A nanobody against a MaoC-like domain-containing protein, one swap at a time

The target is a MaoC-like domain-containing protein from an unclassified Candidatus Rokubacteria bacterium, and the chain used here may be only one domain of it: MPGPVEGSGRPITITQERIGRYAEITEDWNPLHVDEAFARTTAFGGVIAHGMLSLNLAWELLREIHGDDGIADIELTVRFKKPVRPGDTVRARVRREADAAGGWEVWIENQAGDAVIAGHARPAP
The starting binder, the first template, is a nanobody whose residues are numbered sequentially along the chain: DVQLVESGGGLVQPGGSLRLSCAASGRSVSTNAMGWFRQAPGKEREFVVAIRGGIILTDAVSLEGRFTISRDNAKNTVYLQINSLRPEDTAVYYCASTSSSYWVLKEEWERIGYWGQGTLVTVSS

Modelled complex:
Amino acid sequence: MPGPVEGSGRPITITQERIGRYAEITEDWNPLHVDEAFARTTAFGGVIAHGMLSLNLAWELLREIHGDDGIADIELTVRFKKPVRPGDTVRARVRREADAAGGWEVWIENQAGDAVIAGHARPAP
Amino acid sequence: DVQLVESGGGLVQPGGSLRLSCAASGRSVSTNAMGWFRQAPGKEREFVVAIRGGIILTDAVSLEGRFTISRDNAKNTVYLQINSLRPEDTAVYYCASTSSSYWVLKEEWERIGYWGQGTLVTVSS
């Protein structure tokens, strides 16, 4: 019997507090993520969340599907398409790839339905 | 301290293939982010592909799958396999490295990365 065809994670609101806690845990204090005055001077025009904060939601969803041991050999290939800003709500999504070779289409979508991260997860070579 | 030395560039015919190498010293390819960028004549340097751990970052240049990044940890070397070469792939190809978690922000590599001197790839008619 095949497993699930699609999966979806819980929506998470990316608050400045959550960004700050992620910065503390990872020791990633790039002012782009934590200093609004600095971030306004960049092409982003304001603070953006760490890309890995959102991408980790995809790993959590894949872990639920494959278990801890099953994700050890998964390679995640992604493109960052849009920034995630304080106040955005994001969720991970997966769908089995059409070729059914153990691969998943993977994306993180925001509250507007935009993919902010998109790619695939497949067994590592 | 940190040195990245690219090699493997040259003149190739359209449709051909080429493998670029980036030998690193002073920095481990197994624990650091390693990336490839390219700069065509008269253009800004653009992101091709990067890898760290089990995550590969792609963008428009590498989206078609013609560019494959890989590592040889024993040789402390990163490779870029370029297939189905086109005249528009003509560029100087640069290897870059960073220990920073900011590696997922391709726009930050100019600020945070260590860079090689580049290797020229020319795709002739």
Everything that follows is computed, not measured: the structures are models, and each verdict comes from how a structure prediction model rates the interface, not from a binding experiment.

The first round makes one swap, Ser101 to Asn, in CDR3 of the binder. In the template, Ser101 rests against the target's Asp28 and hydrogen-bonds to it. Predicted binding after the swap is far worse than that of the template, which stays as it was. The model finds no dependable placement for the variant, so there are no new contacts to read. Asparagine can also hydrogen-bond, so its greater bulk in a tight spot is a plausible cause.

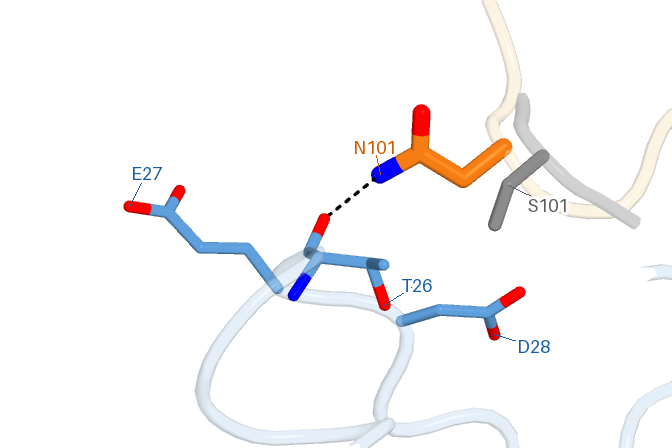
Close-up of Ser101 to Asn near the target's Thr26, Glu27 and Asp28, with the old side chain in gray, the new one in orange and the target's residues in blue. Only one of the repeated predictions is pictured each time, with dashes for its possible hydrogen bonds; the description keeps to bonds found in a majority of the models.

The next round swaps Leu105 to Asp, also in CDR3. Leu105 makes only slight contact with the target's Leu32 and His33, so a greasy side chain is doing little there. With Asp105, the binder is predicted to hold on to the target more tightly than the template does, and the swap is carried forward. The new contacts, with the target's Asn30 and His33, are just as slight. An acid probably suits these polar neighbors better than leucine does, though so light a touch explains the gain only in part.

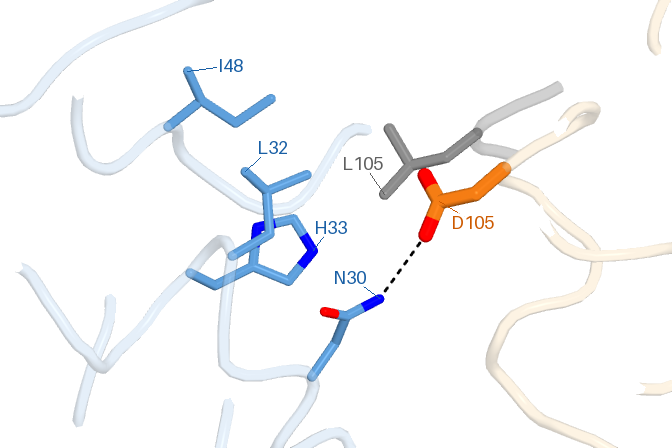
Close-up of Leu105 to Asp, with the target's Asn30, Leu32, His33 and Ile48.

With Asp105 in the template, the following round swaps Val104 to Ala. Val104 is the CDR3 residue that presses against the target's Met52, a hydrophobic contact. For this variant, binding to the target probably deteriorates, and by a wide margin, so valine stays. No reliable pose comes out of the model, and the fate of the Met52 contact is unknown. Alanine offers less hydrophobic surface than valine, which may matter in this template.

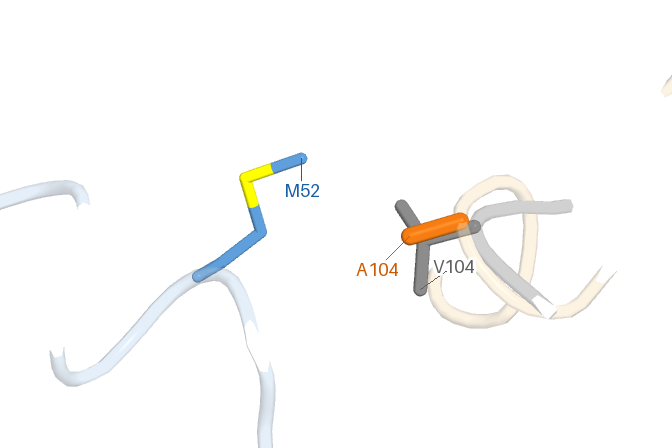
Close-up of Val104 to Ala beside the target's Met52.

Position 101 comes up again, this time as Ser101 to Pro. The serine still sits against the target's Asp28. Versus the template, the proline variant is probably much the weaker binder, and it is dropped. Again the model gives no trustworthy placement. Proline cannot hydrogen-bond through its side chain and is bulkier than serine, so either property could be at fault. Small size is what serine has and both replacements at this position lack.

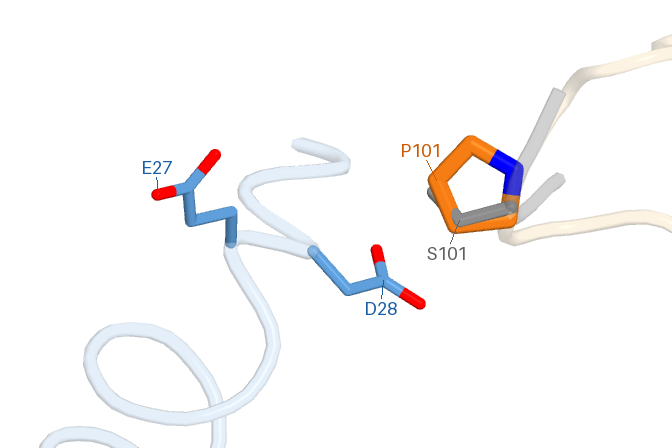
Close-up of Ser101 to Pro, laid onto the earlier design's pose, with the target's Glu27 and Asp28.

Now two swaps arrive together: Leu57 to Phe in CDR2 and Val104 to Thr in CDR3. Leu57 lies against the target's Phe80, and Val104 against Met52. Predicted binding with the pair is on par with that of the template, which is kept unchanged. Phe57 reaches more of the target, touching Met52, Leu55, Val78 and Phe80, while Thr104 keeps the Met52 contact. Elsewhere, the binder's Tyr102 gains Trp29 and Asp105 gains a hydrogen bond to His33, but Asp105 also comes near the like-charged Asp28, and Ile55 loses Leu55. Gains and losses may roughly cancel, and the round cannot say what either swap does alone.

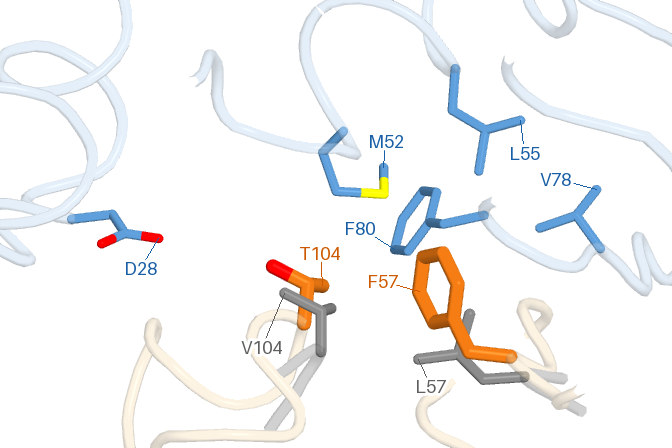
Close-up of Leu57 to Phe and Val104 to Thr, with the target's Asp28, Met52, Leu55, Val78 and Phe80.

The next round lengthens the acid in CDR3, Asp105 to Glu. In the template, Asp105 only grazes the target's Asn30 and His33. With Glu105, the binder is predicted to grip the target more tightly than the template does, and glutamate is carried forward. Its side chain now lies against His33 and hydrogen-bonds to the backbone of Gly51, although it also sits near Asp28, another negative charge. Val104 gains contact with Gly51, and the binder's Glu108 hydrogen-bonds to Asn30. The extra length probably lets the acid find partners that aspartate did not reach in this pose.

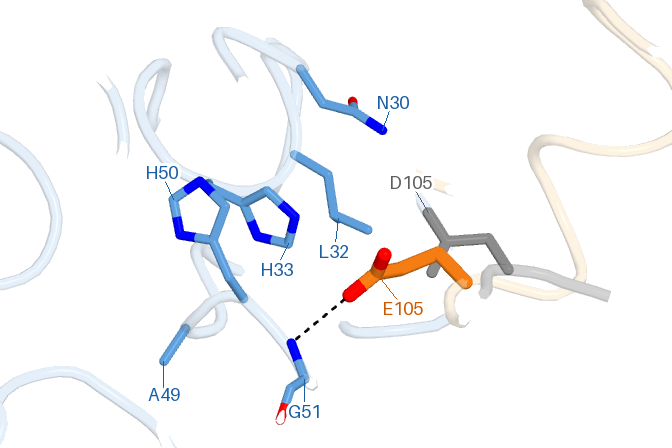
Close-up of Asp105 to Glu, with the target's Asn30, Leu32, His33, Ala49, His50 and Gly51.

Two CDR2 swaps follow as a pair, Gly54 to His and Asp59 to Phe. Gly54 joins its backbone to that of the target's Leu76 by a hydrogen bond, and Asp59 lies loosely beside the positively charged Arg79. For this variant, binding probably deteriorates badly, and neither swap is kept. The binder shifts in the model, and neither His54 nor Phe59 keeps a lasting contact with the target. Ile56 loses Glu75, Val104 loses Gly51 and Glu105 loses His33. Added bulk at 54 and the lost negative charge at 59 are both plausible culprits, but the pair does not separate them.

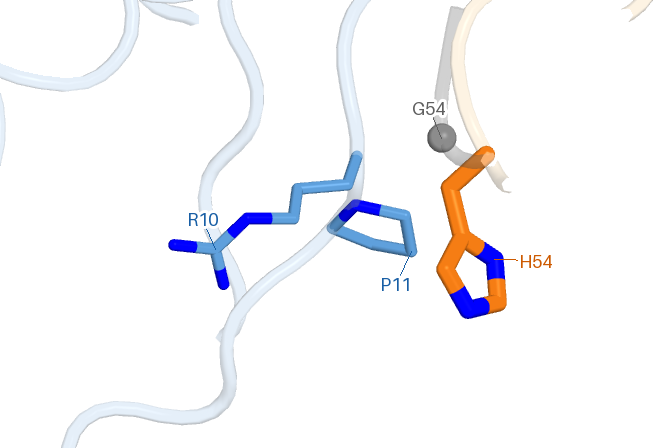
Close-up of Gly54 to His, with the old binder laid onto the new pose and the target's Arg10 and Pro11 drawn.

Another pair comes next: Gly54 to Asn in CDR2 and Glu105 back to Asp in CDR3. Gly54 still has its backbone bond to the target's Leu76, and Glu105 has its contacts with His33 and the Gly51 backbone. Versus the template, the double variant is probably the stronger binder, and both swaps are carried forward. Asn54 keeps the backbone bond, lies against Trp59, and adds side-chain hydrogen bonds to the backbones of Ala72 and Ile74. Asp105 hydrogen-bonds to Asn30 and His33, still near Asp28, while Val104 loses Gly51. A compact polar side chain at 54 seems well matched to exposed backbone groups, but the gain belongs to the pair.

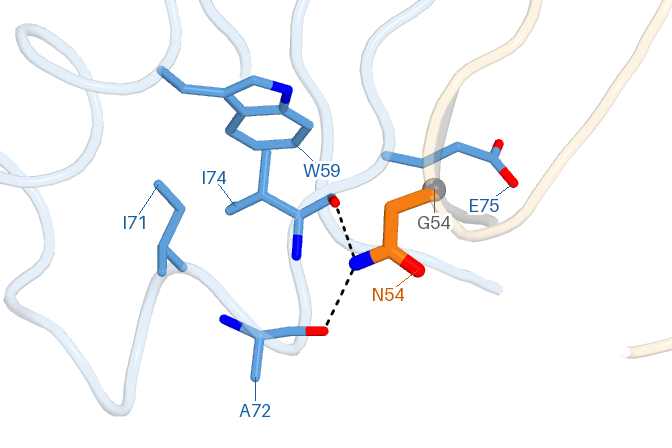
Close-up of Gly54 to Asn, with the target's Trp59, Ile71, Ala72, Ile74 and Glu75.

In the updated template, Val104 to Ala is tried again, now with Arg111 to Lys, also in CDR3. Val104 touches the target's Met52, and Arg111 has no steady contact with the target. Predicted binding with the two swaps is far worse than that of the template, so both are dropped. Yet Ala104 keeps Met52 and adds Phe80, Tyr102 gains Trp29, and Lys111 stays out of contact as the arginine did. These contacts do not explain the size of the fall, nor do they show which swap causes it.

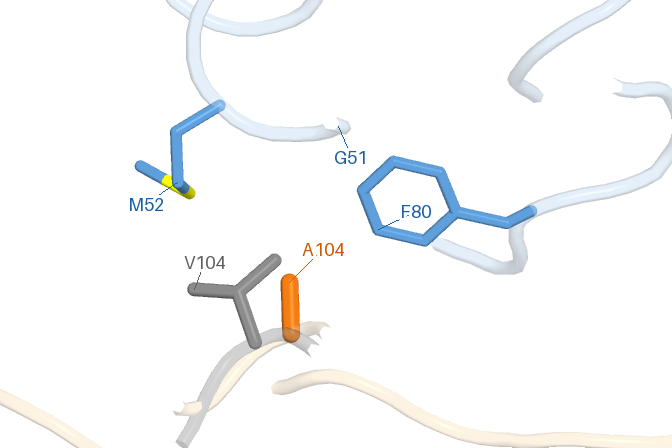
Close-up of Val104 to Ala, with the target's Gly51, Met52 and Phe80.

The same position is then stripped further, Val104 to Gly, on its own. What is at stake is again the valine's contact with the target's Met52. The glycine variant is predicted to hold the target far more loosely than the template does, and valine remains. Gly104 has no steady contact with the target. Leu57 gains Val78 and Tyr102 gains His33, but Ile55 loses Trp59, and Asp105 moves away from Asp28. With no side chain, glycine leaves nothing to cover Met52, which is a likely part of the loss.

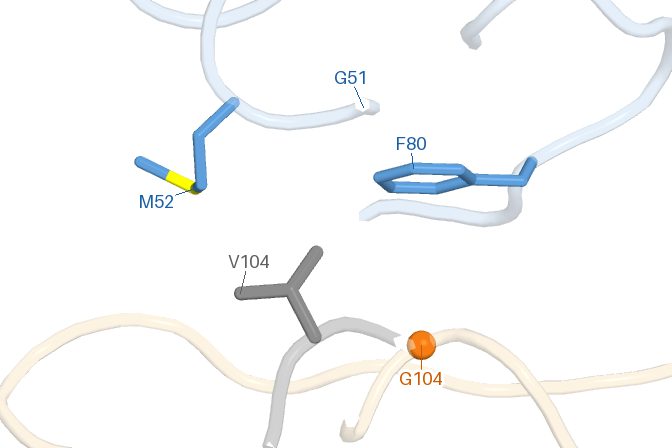
Close-up of Val104 to Gly, with the target's Gly51, Met52 and Phe80.

The following round combines Ile56 to Glu in CDR2 with Val104 to Tyr in CDR3. Ile56 lies against the target's Glu75 and Thr77, and its backbone hydrogen-bonds to those of Leu76 and Val78. Val104 again covers Met52. For this variant, binding probably deteriorates severely, and the template stands. The model offers no dependable pose. A glutamate at 56 would bring a negative charge toward the target's Glu75, a likely source of repulsion, but the large tyrosine at 104 may contribute as well.

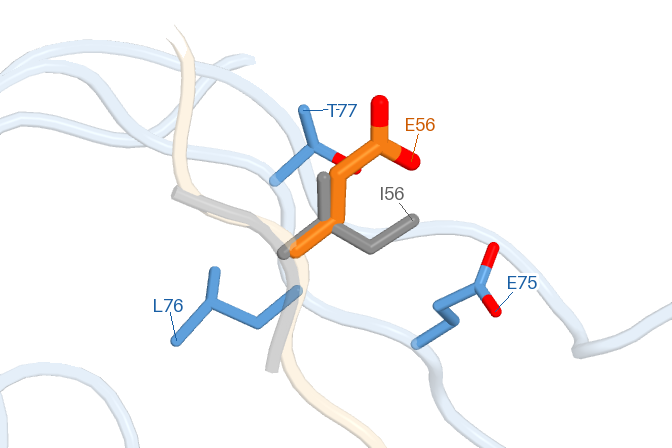
Close-up of Ile56 to Glu, laid onto the earlier design's pose, with the target's Glu75, Leu76 and Thr77.

Milder CDR2 changes come next, Ile56 to Thr together with Thr58 to Ser. Ile56 has the contacts just described, and Thr58 bonds to the backbone of the target's Val78 through both its own backbone and its side chain. Versus the template, this variant is probably much the weaker binder, and neither swap is kept. Once more, no reliable placement emerges. Threonine is smaller and more polar than isoleucine, which may cost hydrophobic contact at 56, but the share owed to Ser58 remains unknown.

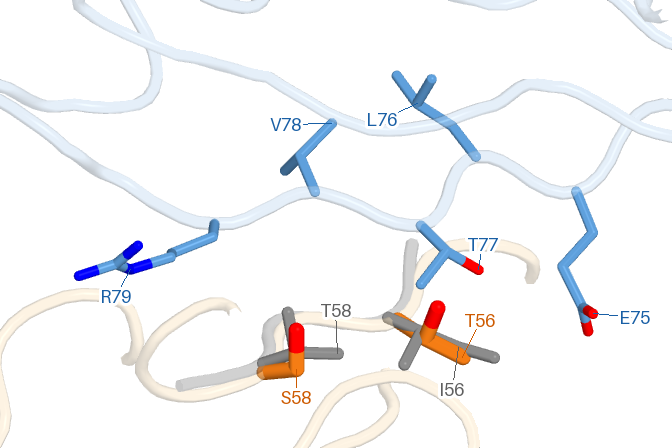
Close-up of Ile56 to Thr and Thr58 to Ser, laid onto the earlier design's pose, with the target's Glu75, Leu76, Thr77, Val78 and Arg79.

Position 59 is now changed alone, Asp59 to Tyr. In the template, this CDR2 aspartate makes only light contact with the target's Arg79. Predicted binding after the swap is far worse than that of the template, so the aspartate stays. The model does not settle on a pose. Tyrosine removes a negative charge near a positive one and adds bulk, and either could hurt.

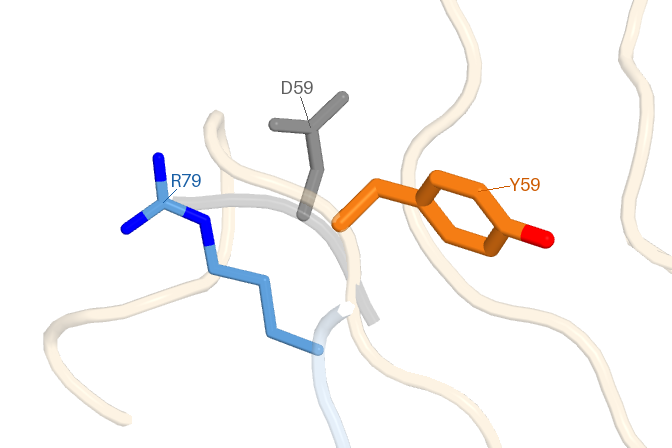
Close-up of Asp59 to Tyr, laid onto the earlier design's pose, with the target's Arg79.

Two CDR3 swaps then come together, Tyr102 to Ser and Val104 to Ala. Tyr102 lies against the target's Asp28 and Asn30, and its side chain hydrogen-bonds to the backbones of Trp29 and Asn30. Val104 sits on Met52. With both swaps, the binder is predicted to hold the target more tightly than the template does, and both are carried forward. Ser102 hydrogen-bonds to Asp28, Ala104 touches Met52 and Phe80, and Ser101 gains a bond to the backbone of Thr26, while Glu108 loses its bond to Asn30. Two smaller side chains may let the loop fit more closely. Alanine at 104 fared badly beside Tyr102, so its value seems to depend on its surroundings.

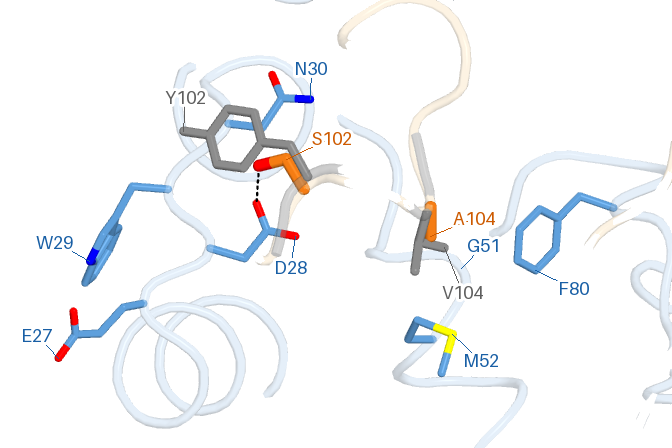
Close-up of Tyr102 to Ser and Val104 to Ala, with the target's Glu27, Asp28, Trp29, Asn30, Gly51, Met52 and Phe80.

The last round swaps Thr98 to Ala, at the start of CDR3. Thr98 has no steady contact with the target. For this variant, binding probably deteriorates, a plain drop rather than a collapse, and threonine stays. Ala98 makes no target contact either, and Glu108 even regains its hydrogen bond to Asn30. The contacts leave the loss unexplained; an effect within the binder itself is possible.

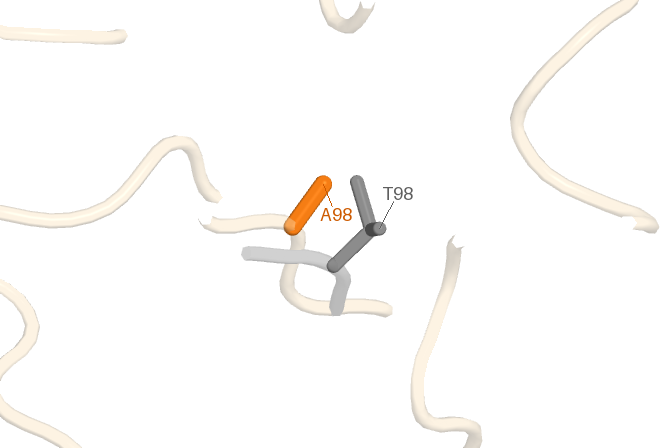
Close-up of Thr98 to Ala, with no target residue close enough to be drawn.

The best design overall is therefore the template left by the Tyr102 and Val104 round. It differs from the start by Gly54 to Asn, Tyr102 to Ser, Val104 to Ala and Leu105 to Asp, and is predicted to bind far better than the start: DVQLVESGGGLVQPGGSLRLSCAASGRSVSTNAMGWFRQAPGKEREFVVAIRGNIILTDAVSLEGRFTISRDNAKNTVYLQINSLRPEDTAVYYCASTSSSSWADKEEWERIGYWGQGTLVTVSS

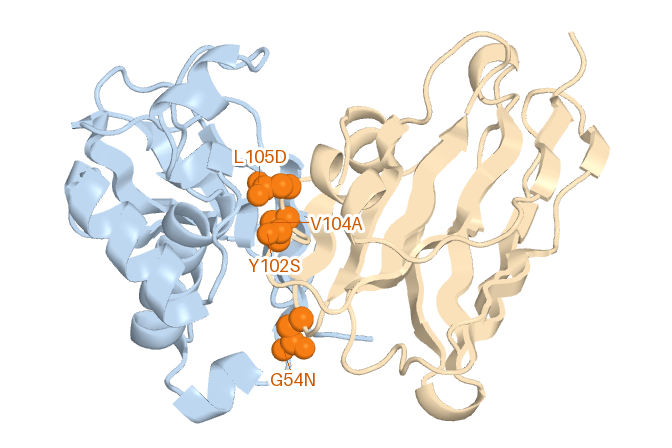
The whole final complex, with the target in pale blue, the binder in pale orange and the side chains that differ from the start as orange spheres.

Taken together, the predictions favor a binder that lays CDR2 along the target's strand from Ile74 to Phe80 and fits a compact CDR3 around Asp28, Asn30 and Met52. In CDR2, position 54 does well with asparagine, small and polar enough to bond with nearby backbone, though it was tested only alongside a change at 105; histidine there failed in company with a change at 59. Position 56 appears to want a hydrophobic side chain such as isoleucine, since both polar replacements failed, each with a partner swap. Position 59 favors aspartate, near Arg79, over a large aromatic. Thr58, with its bonds to Val78, is best left alone until serine is tested by itself.

In CDR3, position 101 favors serine over the bulkier asparagine and proline. Position 105 favors an acid over leucine, and the choice between aspartate and glutamate remains open, because the return to aspartate came with the change at 54. Position 104 needs a side chain that covers Met52: glycine fails, while alanine is predicted to work only together with Ser102. Finally, Thr98 is worth keeping even though it touches nothing on the target, a reminder that a residue outside the interface can still matter to the prediction.